Designing a nanobody against a HigA family antidote protein

The target is an addiction module antidote protein of the HigA family, from Alphaproteobacteria: MQPGEILREDIISELELRKSHIARMLGIARHTLYDILDETQLVTVAMALRFGKLFGNGPVLWLNLQRSCDLDQPRGTGRRDEAIPTLHAA

The starting nanobody, numbered sequentially along its chain: QVQLVETGGGLVQPGGSLRLSCTASGFTSDYKIETWYRQAPGKQRELVAVIMINNGFTNYTDSVRGRFTISRDNTKNMVYLQMNSLKPEDTAVYYCNVASSKSWGQGTQVTVSS

This is the structural model for those sequences.
């Protein structure tokens, strides 16, 4: 689950503001906002700072939601992790 | 037709503690994020705390991090918000929610005043 679901379903849905107005307040293009709400774009540090300011939560909440979703998602192959050894402390 | 009931609010002095409880019933169970929100008079409802049901990760808005703890009792289908070191700015009606449910309970009033 991506941060876009919470934004779309719980936060923005309760505002009586057009998405174009919200995008203007965030200082981003409308299509950027739509991509995040549709969960086709990840929340970057820059975007987390904007959401944190606009909604008053601070940026860490948004970054942690994105990180938590990223860590919980299948990575596709997992091949990268299979090739990396774990160093043992002597 | 999710029904959400929040309890545990009250009047408390700054520095005090309260534990809020949330009972959710009637929900369809496609995994969930469970959340606490709060709304002070004249302000927008704001996200306070999140718990991800599938892996137990928790997260908090900056203003409560380190003071509030969200937790879940999976056997009773209950969510809690332990609120410590309360400040006057924590005064609000607190709501629990299951993300995407579009249902809100009546909330529970928390008032922090000396």
């Amino acid at each position: 689950m991506q941060p876009g679901e919470i934004l779309r379903e719980d936060i923005i849905s309760e505002l009586e503001l057009r998405k174009s107005h919200i995008a203007r307040m965030l200082g981003i293009a409308r299509h950027t906002l739509y991509d995040i709400l549709d969960e086709t774009q990840l929340v970057t540090v820059a975007m987390a700072l904007r959401f944190g300011k606009l909604f008053g939560n601070g940026p860490v909440l948004w970054l942690n939601l994105q990180r938590s979703c990223d860590l919980d998602q299948p990575r596709g192959t997992g091949r990268r992790d299979e090739a990396i050894p774990t160093l043992h402390a002597a | 037709q999710v029904q959400l009931v929040e309890t545990g609010g009250g009047l408390v002095q700054p520095g005090g503690s309260l534990r809020l409880s949330c009972t959710a019933s009637g929900f369809t169970s496609d995994y969930k994020i469970e959340t606490w929100y709060r709304q002070a008079p004249g302000k927008q409802r704001e996200l306070v705390a999140v718990i991800m049901i599938n892996n137990g990760f928790t997260n908090y808005t900056d203003s409560v991090r380190g003071r509030f703890t969200i937790s879940r009792d999976n056997t009773k289908n209950m969510v809690y918000l332990q609120m410590n070191s309360l400040k006057p700015e924590d005064t609000a009606v607190y709501y629990c929610n299951v993300a995407s449910s579009k249902s809100w309970g009546q909330g529970t009033q928390v008032t922090v005043s000396s």

All structures and binding effects here are computed, and would need experiments to confirm them.

Were the binder to carry A to P at position 99 and S to R at position 100, both in CDR3, how would it fare against the starting design? Prediction: likely better. The starting design has no reliable modelled placement. Now P99 rests against the target's E5 and E9, and R100 forms a salt bridge with E5. A stiffer, positively charged loop plausibly suits this acidic helix. This candidate becomes the template, the best design so far, on which further replacements are made.

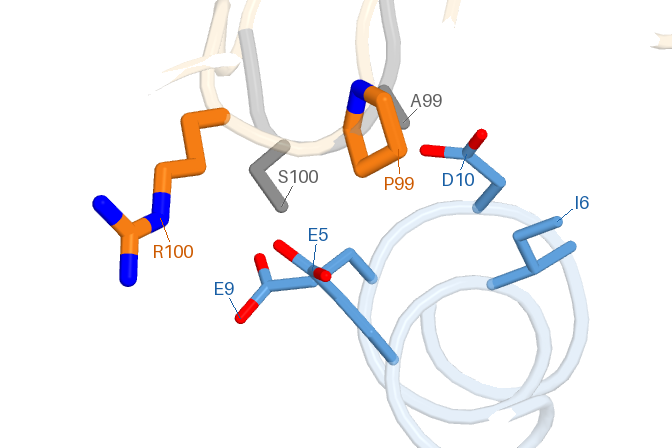
A to P at 99 and S to R at 100 near target E5, I6, E9 and D10, with old side chains gray, new ones orange and target residues blue. Only one of the repeated predictions is pictured each time, with dashes for its possible hydrogen bonds; a bond that most other predictions lack is treated as absent in the text.

Briefly: T to D at position 58 and N to S at position 59, in CDR2, and binding? Prediction: the pair improves it. Neither residue at 58 holds a steady contact. S59 keeps the hydrogen bond to the backbone of target L61 but gives up asparagine's other contacts with L61 and N64. Binder M52 gains target C69 and D72, while binder V50 leaves target L65. The smaller side chain may let CDR2 settle differently. Both replacements enter the template.

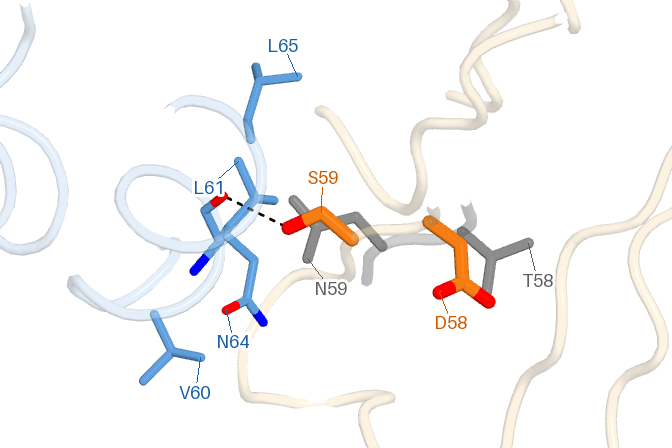
N to S at 59 and T to D at 58, with target V60, L61, N64 and L65.

Does a candidate with S to G at position 59 and P to A at position 99 bind better or worse than the template? Prediction: far worse. G59 loses the hydrogen bond and only grazes target L61, and A99 lacks proline's contacts with target E5 and E9. Despite new contacts elsewhere, binder L47, V50 and M52 each lose a partner. Both replacements add flexibility, which may loosen the fit. The template stays.

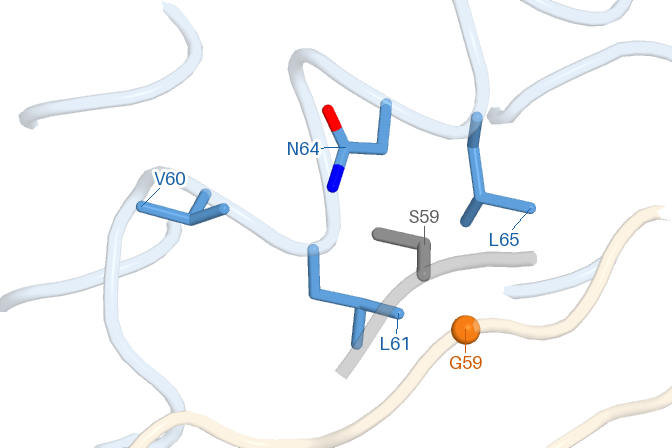
S to G at 59, with target V60, L61, N64 and L65.

What do N to D at position 54, in CDR2, and N to T at position 97, in CDR3, do to affinity? Prediction: they reduce it greatly. The asparagines hydrogen-bond to target D72 and D10 respectively, and neither successor keeps a steady contact. An amide can donate a hydrogen bond to a carboxylate, whereas aspartate would repel it and threonine may be too short. Neither is kept.

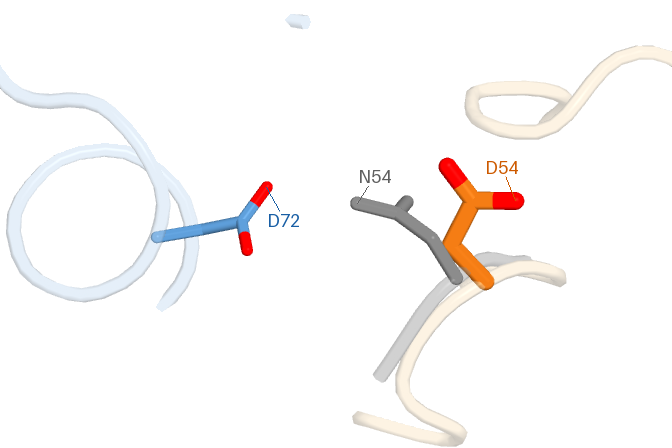
N to D at 54, with target D72.

With S to P at position 59 and R to P at position 100, how would the binder compare with the template? Prediction: likely much worse. The candidate cannot be placed reliably on the target. Proline offers neither serine's hydrogen bond to target L61 nor arginine's salt bridge to target E5, and it may distort either loop. The template is unchanged.

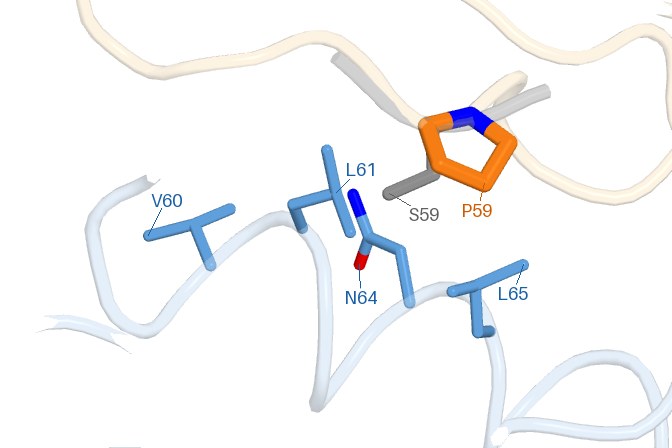
S to P at 59, with target V60, L61, N64 and L65.

What of T to F at position 35, in CDR1, with N to R at position 55, in CDR2? Prediction: the pair impairs binding severely. In the template, T35 lies just within reach of target I6 and D10, and N55 hydrogen-bonds to target D72. No dependable complex emerges for the candidate. Arginine could in principle pair with D72, but either larger side chain may crowd the interface. Both are dropped.

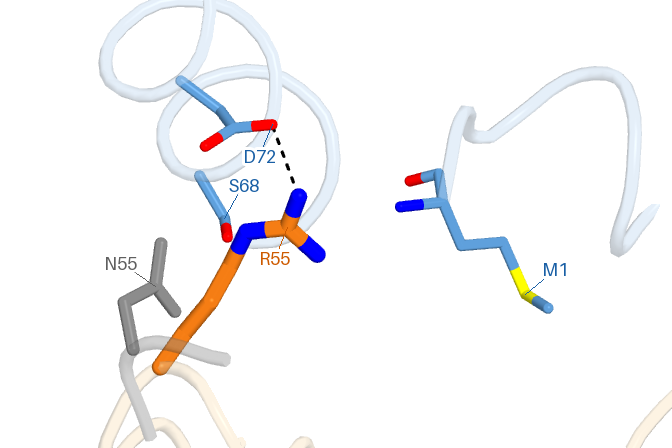
N to R at 55, with target M1, S68 and D72.

Is binding better or worse with S to N at position 59 and R to G at position 100? Prediction: worse. N59 regains its earlier contacts with target L61 and N64. G100 makes a backbone hydrogen bond to target D10, but the salt bridge to E5 is gone, and binder Y37 loses its hold on D10. Weaker anchoring on the acidic helix may outweigh the gains. The template stands.

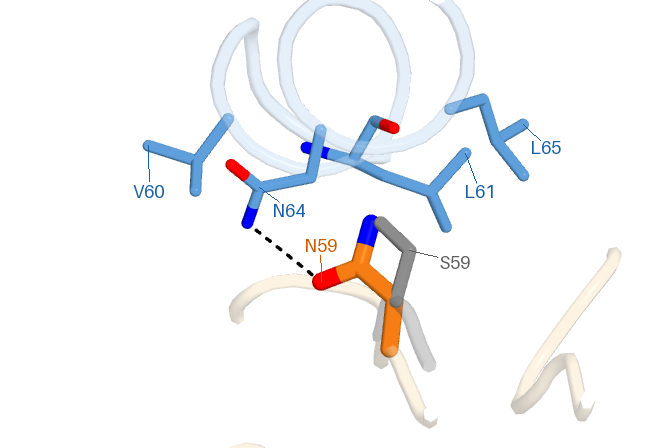
S to N at 59, with target V60, L61, N64 and L65.

How does affinity respond to V to W at position 50 and N to V at position 54, both in CDR2? Prediction: it falls sharply. The template's V50 sits against target I6, and its N54 bonds to target D72. The candidate finds no convincing placement. Tryptophan may be too big for the space, and valine's side chain cannot hydrogen-bond. Neither carries forward.

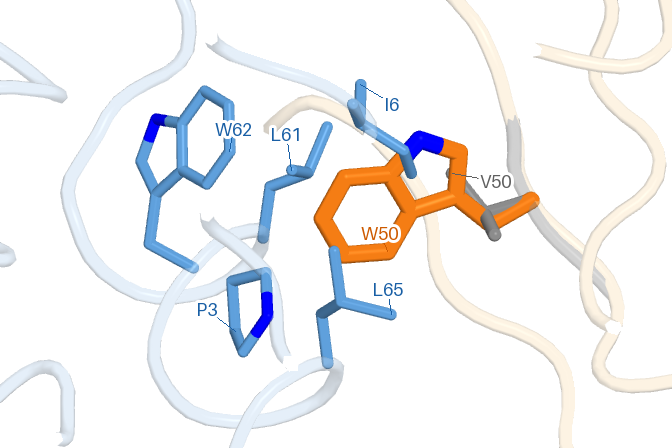
V to W at 50, laid onto the earlier design's pose, with target P3, I6, L61, W62 and L65.

Were the binder to carry V to A at position 50 and D to Y at position 58, how would it fare? Prediction: likely far worse than the template. Again the modelled placement is unreliable. Alanine may be too short to preserve valine's hydrophobic contact with target I6. D58 has no steady contact to lose, though tyrosine could do harm of its own. The template remains.

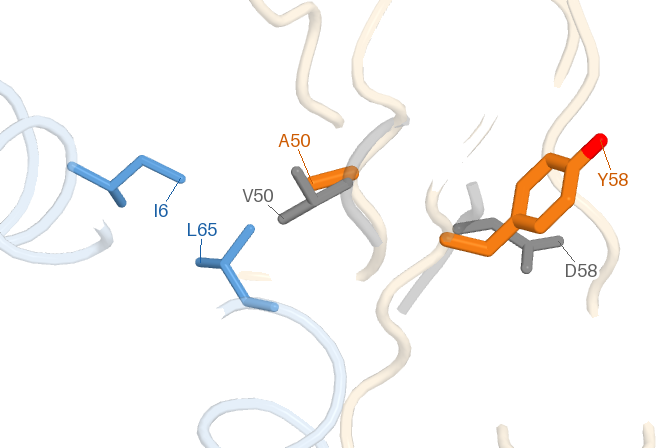
V to A at 50 and D to Y at 58, laid onto the earlier design's pose, with target I6 and L65.

Briefly: I to V at position 33, in CDR1, and F to G at position 57, in CDR2, and binding? Prediction: the pair improves it greatly. V33 retains isoleucine's contacts with target M1 and I6. F57 lay against target S68 and L71, whereas G57 only brushes S68. Binder N55 gains a hydrogen bond to the backbone of S68, and binder S59 loses its bond to target L61, now simply resting against L61 and N64. Less bulk may let the loops seat more comfortably, though neither replacement is tested alone. This is the new template.

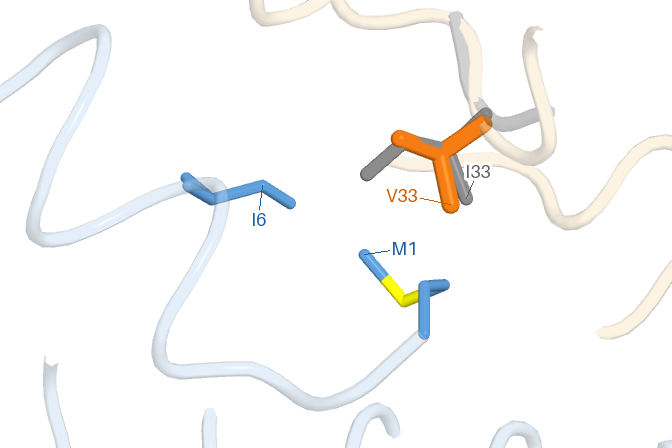
I to V at 33, with target M1 and I6.

Does a candidate with S to M at position 59 and P to R at position 99 bind better or worse? Prediction: much worse. M59 shifts from target L61 toward L65, keeping N64. R99 forms salt bridges with target E5 and D10 but lacks proline's contact with E9. Binder K32, V33 and M52 lose target M1, I6 and C69 respectively, so the added charge pairing may come at the expense of fit. The template stays.

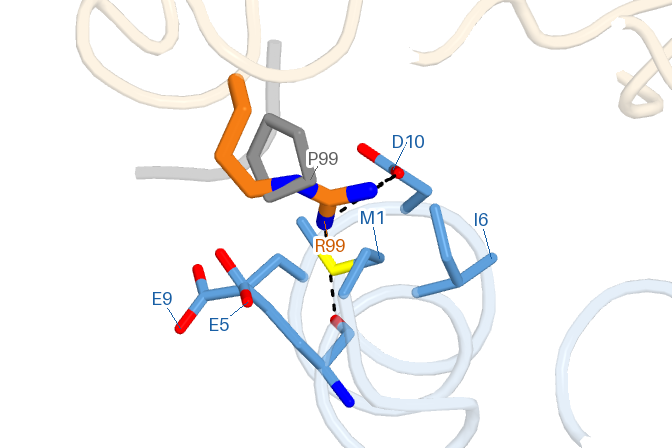
P to R at 99, with target M1, E5, I6, E9 and D10.

What does P to R at position 99 do to affinity alongside S to G at position 59? Prediction: the pair reduces it greatly. This time R99 has no steady partner, and G59 only skims target L61 and L65. Binder M52 moves from target S68 and D72 to L65, suggesting a shifted binder. Arginine's salt bridges at 99 evidently depend on context. Neither replacement is adopted.

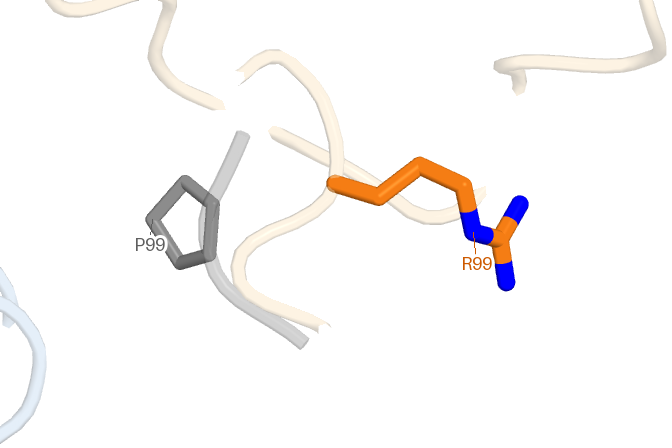
P to R at 99, with the old binder laid onto the new pose and no target residue close enough to draw.

With V to W at position 33 and P to N at position 99, how would the binder compare with the template? Prediction: likely worse. W33 keeps target M1 and I6 and also reaches E5. N99 hydrogen-bonds to E5 but no longer touches E9, and binder N97 loses its bond to target D10. The new contacts may not make up for a disturbed CDR3. The template is retained.

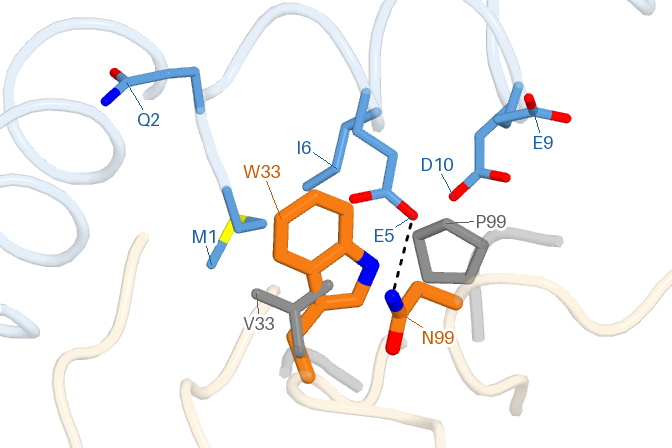
V to W at 33 and P to N at 99, with target M1, Q2, E5, I6, E9 and D10.

What of V to G at position 50 with R to L at position 100? Prediction: the pair impairs binding badly. The candidate has no trustworthy placement. Glycine removes the side chain that met target I6, and leucine cannot form arginine's salt bridge with target E5. Either loss could be responsible, and both replacements are dropped.

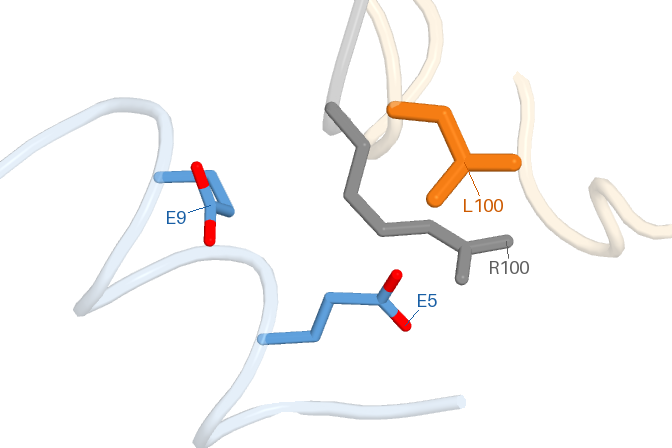
R to L at 100, with target E5 and E9.

Is binding better or worse with S to Q at position 59 and P to F at position 99? Prediction: far worse. The modelled complex is too uncertain to show new contacts. Larger side chains may not fit where serine met target L61 and N64 and proline met target E5 and E9. The template stands.

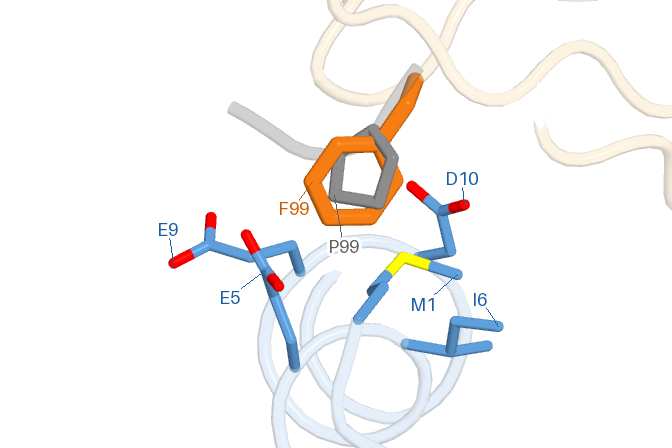
P to F at 99, with target M1, E5, I6, E9 and D10.

How does affinity respond to T to L at position 35 and S to D at position 59? Prediction: it drops steeply. L35 makes fuller contact with target I6 than threonine did, but binder V33 and V50 both lose I6. D59 hydrogen-bonds to target N64 and leaves L61. Leucine may displace its neighbours, and a charge may sit poorly beside hydrophobic L61. Neither is kept.

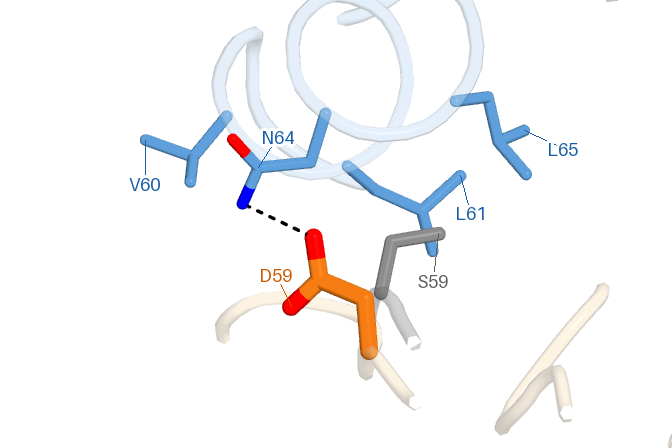
S to D at 59, with target V60, L61, N64 and L65.

Were the binder to carry T to H at position 35 and K to R at position 102, in CDR3, how would it fare? Prediction: likely far worse than the template. H35 gains a hydrogen bond to target D10 as binder N97 loses its own, perhaps through competition. Although still positive, R102 does not keep lysine's salt bridge to target E9, and binder P99 also loses E9. The template is unchanged.

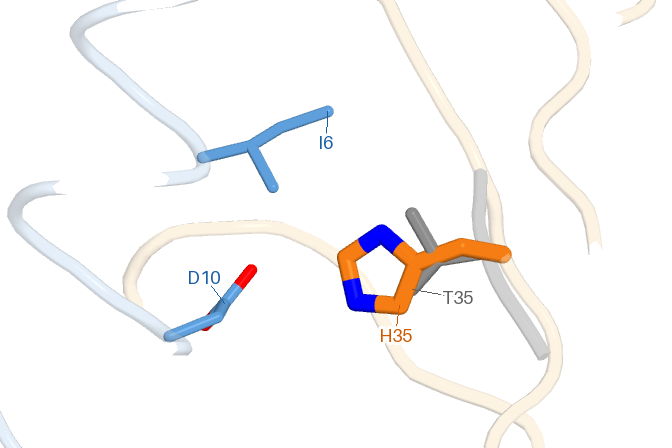
T to H at 35, with target I6 and D10.

The best design overall therefore carries V33, G57, D58, S59, P99 and R100. It has a confidently modelled interface and is predicted to bind far better than the starting design.

Its sequence: QVQLVETGGGLVQPGGSLRLSCTASGFTSDYKVETWYRQAPGKQRELVAVIMINNGGDSYTDSVRGRFTISRDNTKNMVYLQMNSLKPEDTAVYYCNVPRSKSWGQGTQVTVSS

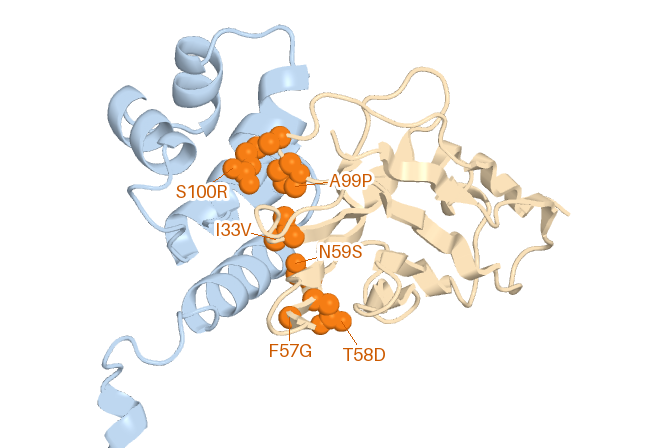
The whole final complex, with the target pale blue, the binder pale orange and side chains that differ from the start as orange spheres.

What does this target want from a binder? Since replacements came in pairs, preferences at single positions are inferences. Along the target's acidic helix, the predictions favor compact P99 against E5 and E9, positive R100 and K102 paired with E5 and E9 respectively, and hydrogen-bond donors Y37 and N97 at D10. Binder W104 adds a hydrogen bond to target E14.

Around target M1 and I6, they favor modest hydrophobic side chains at binder positions 33 and 50, with a small T35 nearby. Along the target's other helix and the residues beside it, they favor small G57 and S59, with amides N54 and N55 bonding to target D72 and the backbone of S68. Binder M52 spans target M1, S68, C69 and D72. Framework residues L47, T61, D62 and R65, never varied here, meet target N57, V60 and L61.

The predictions argue against adding bulk at 35, enlarging or shrinking V50, replacing S59 or P99, removing the charge at 100, and facing target D72 with another acid. They also favor preserving the overall fit, since a new salt bridge or hydrogen bond often comes with the loss of established contacts.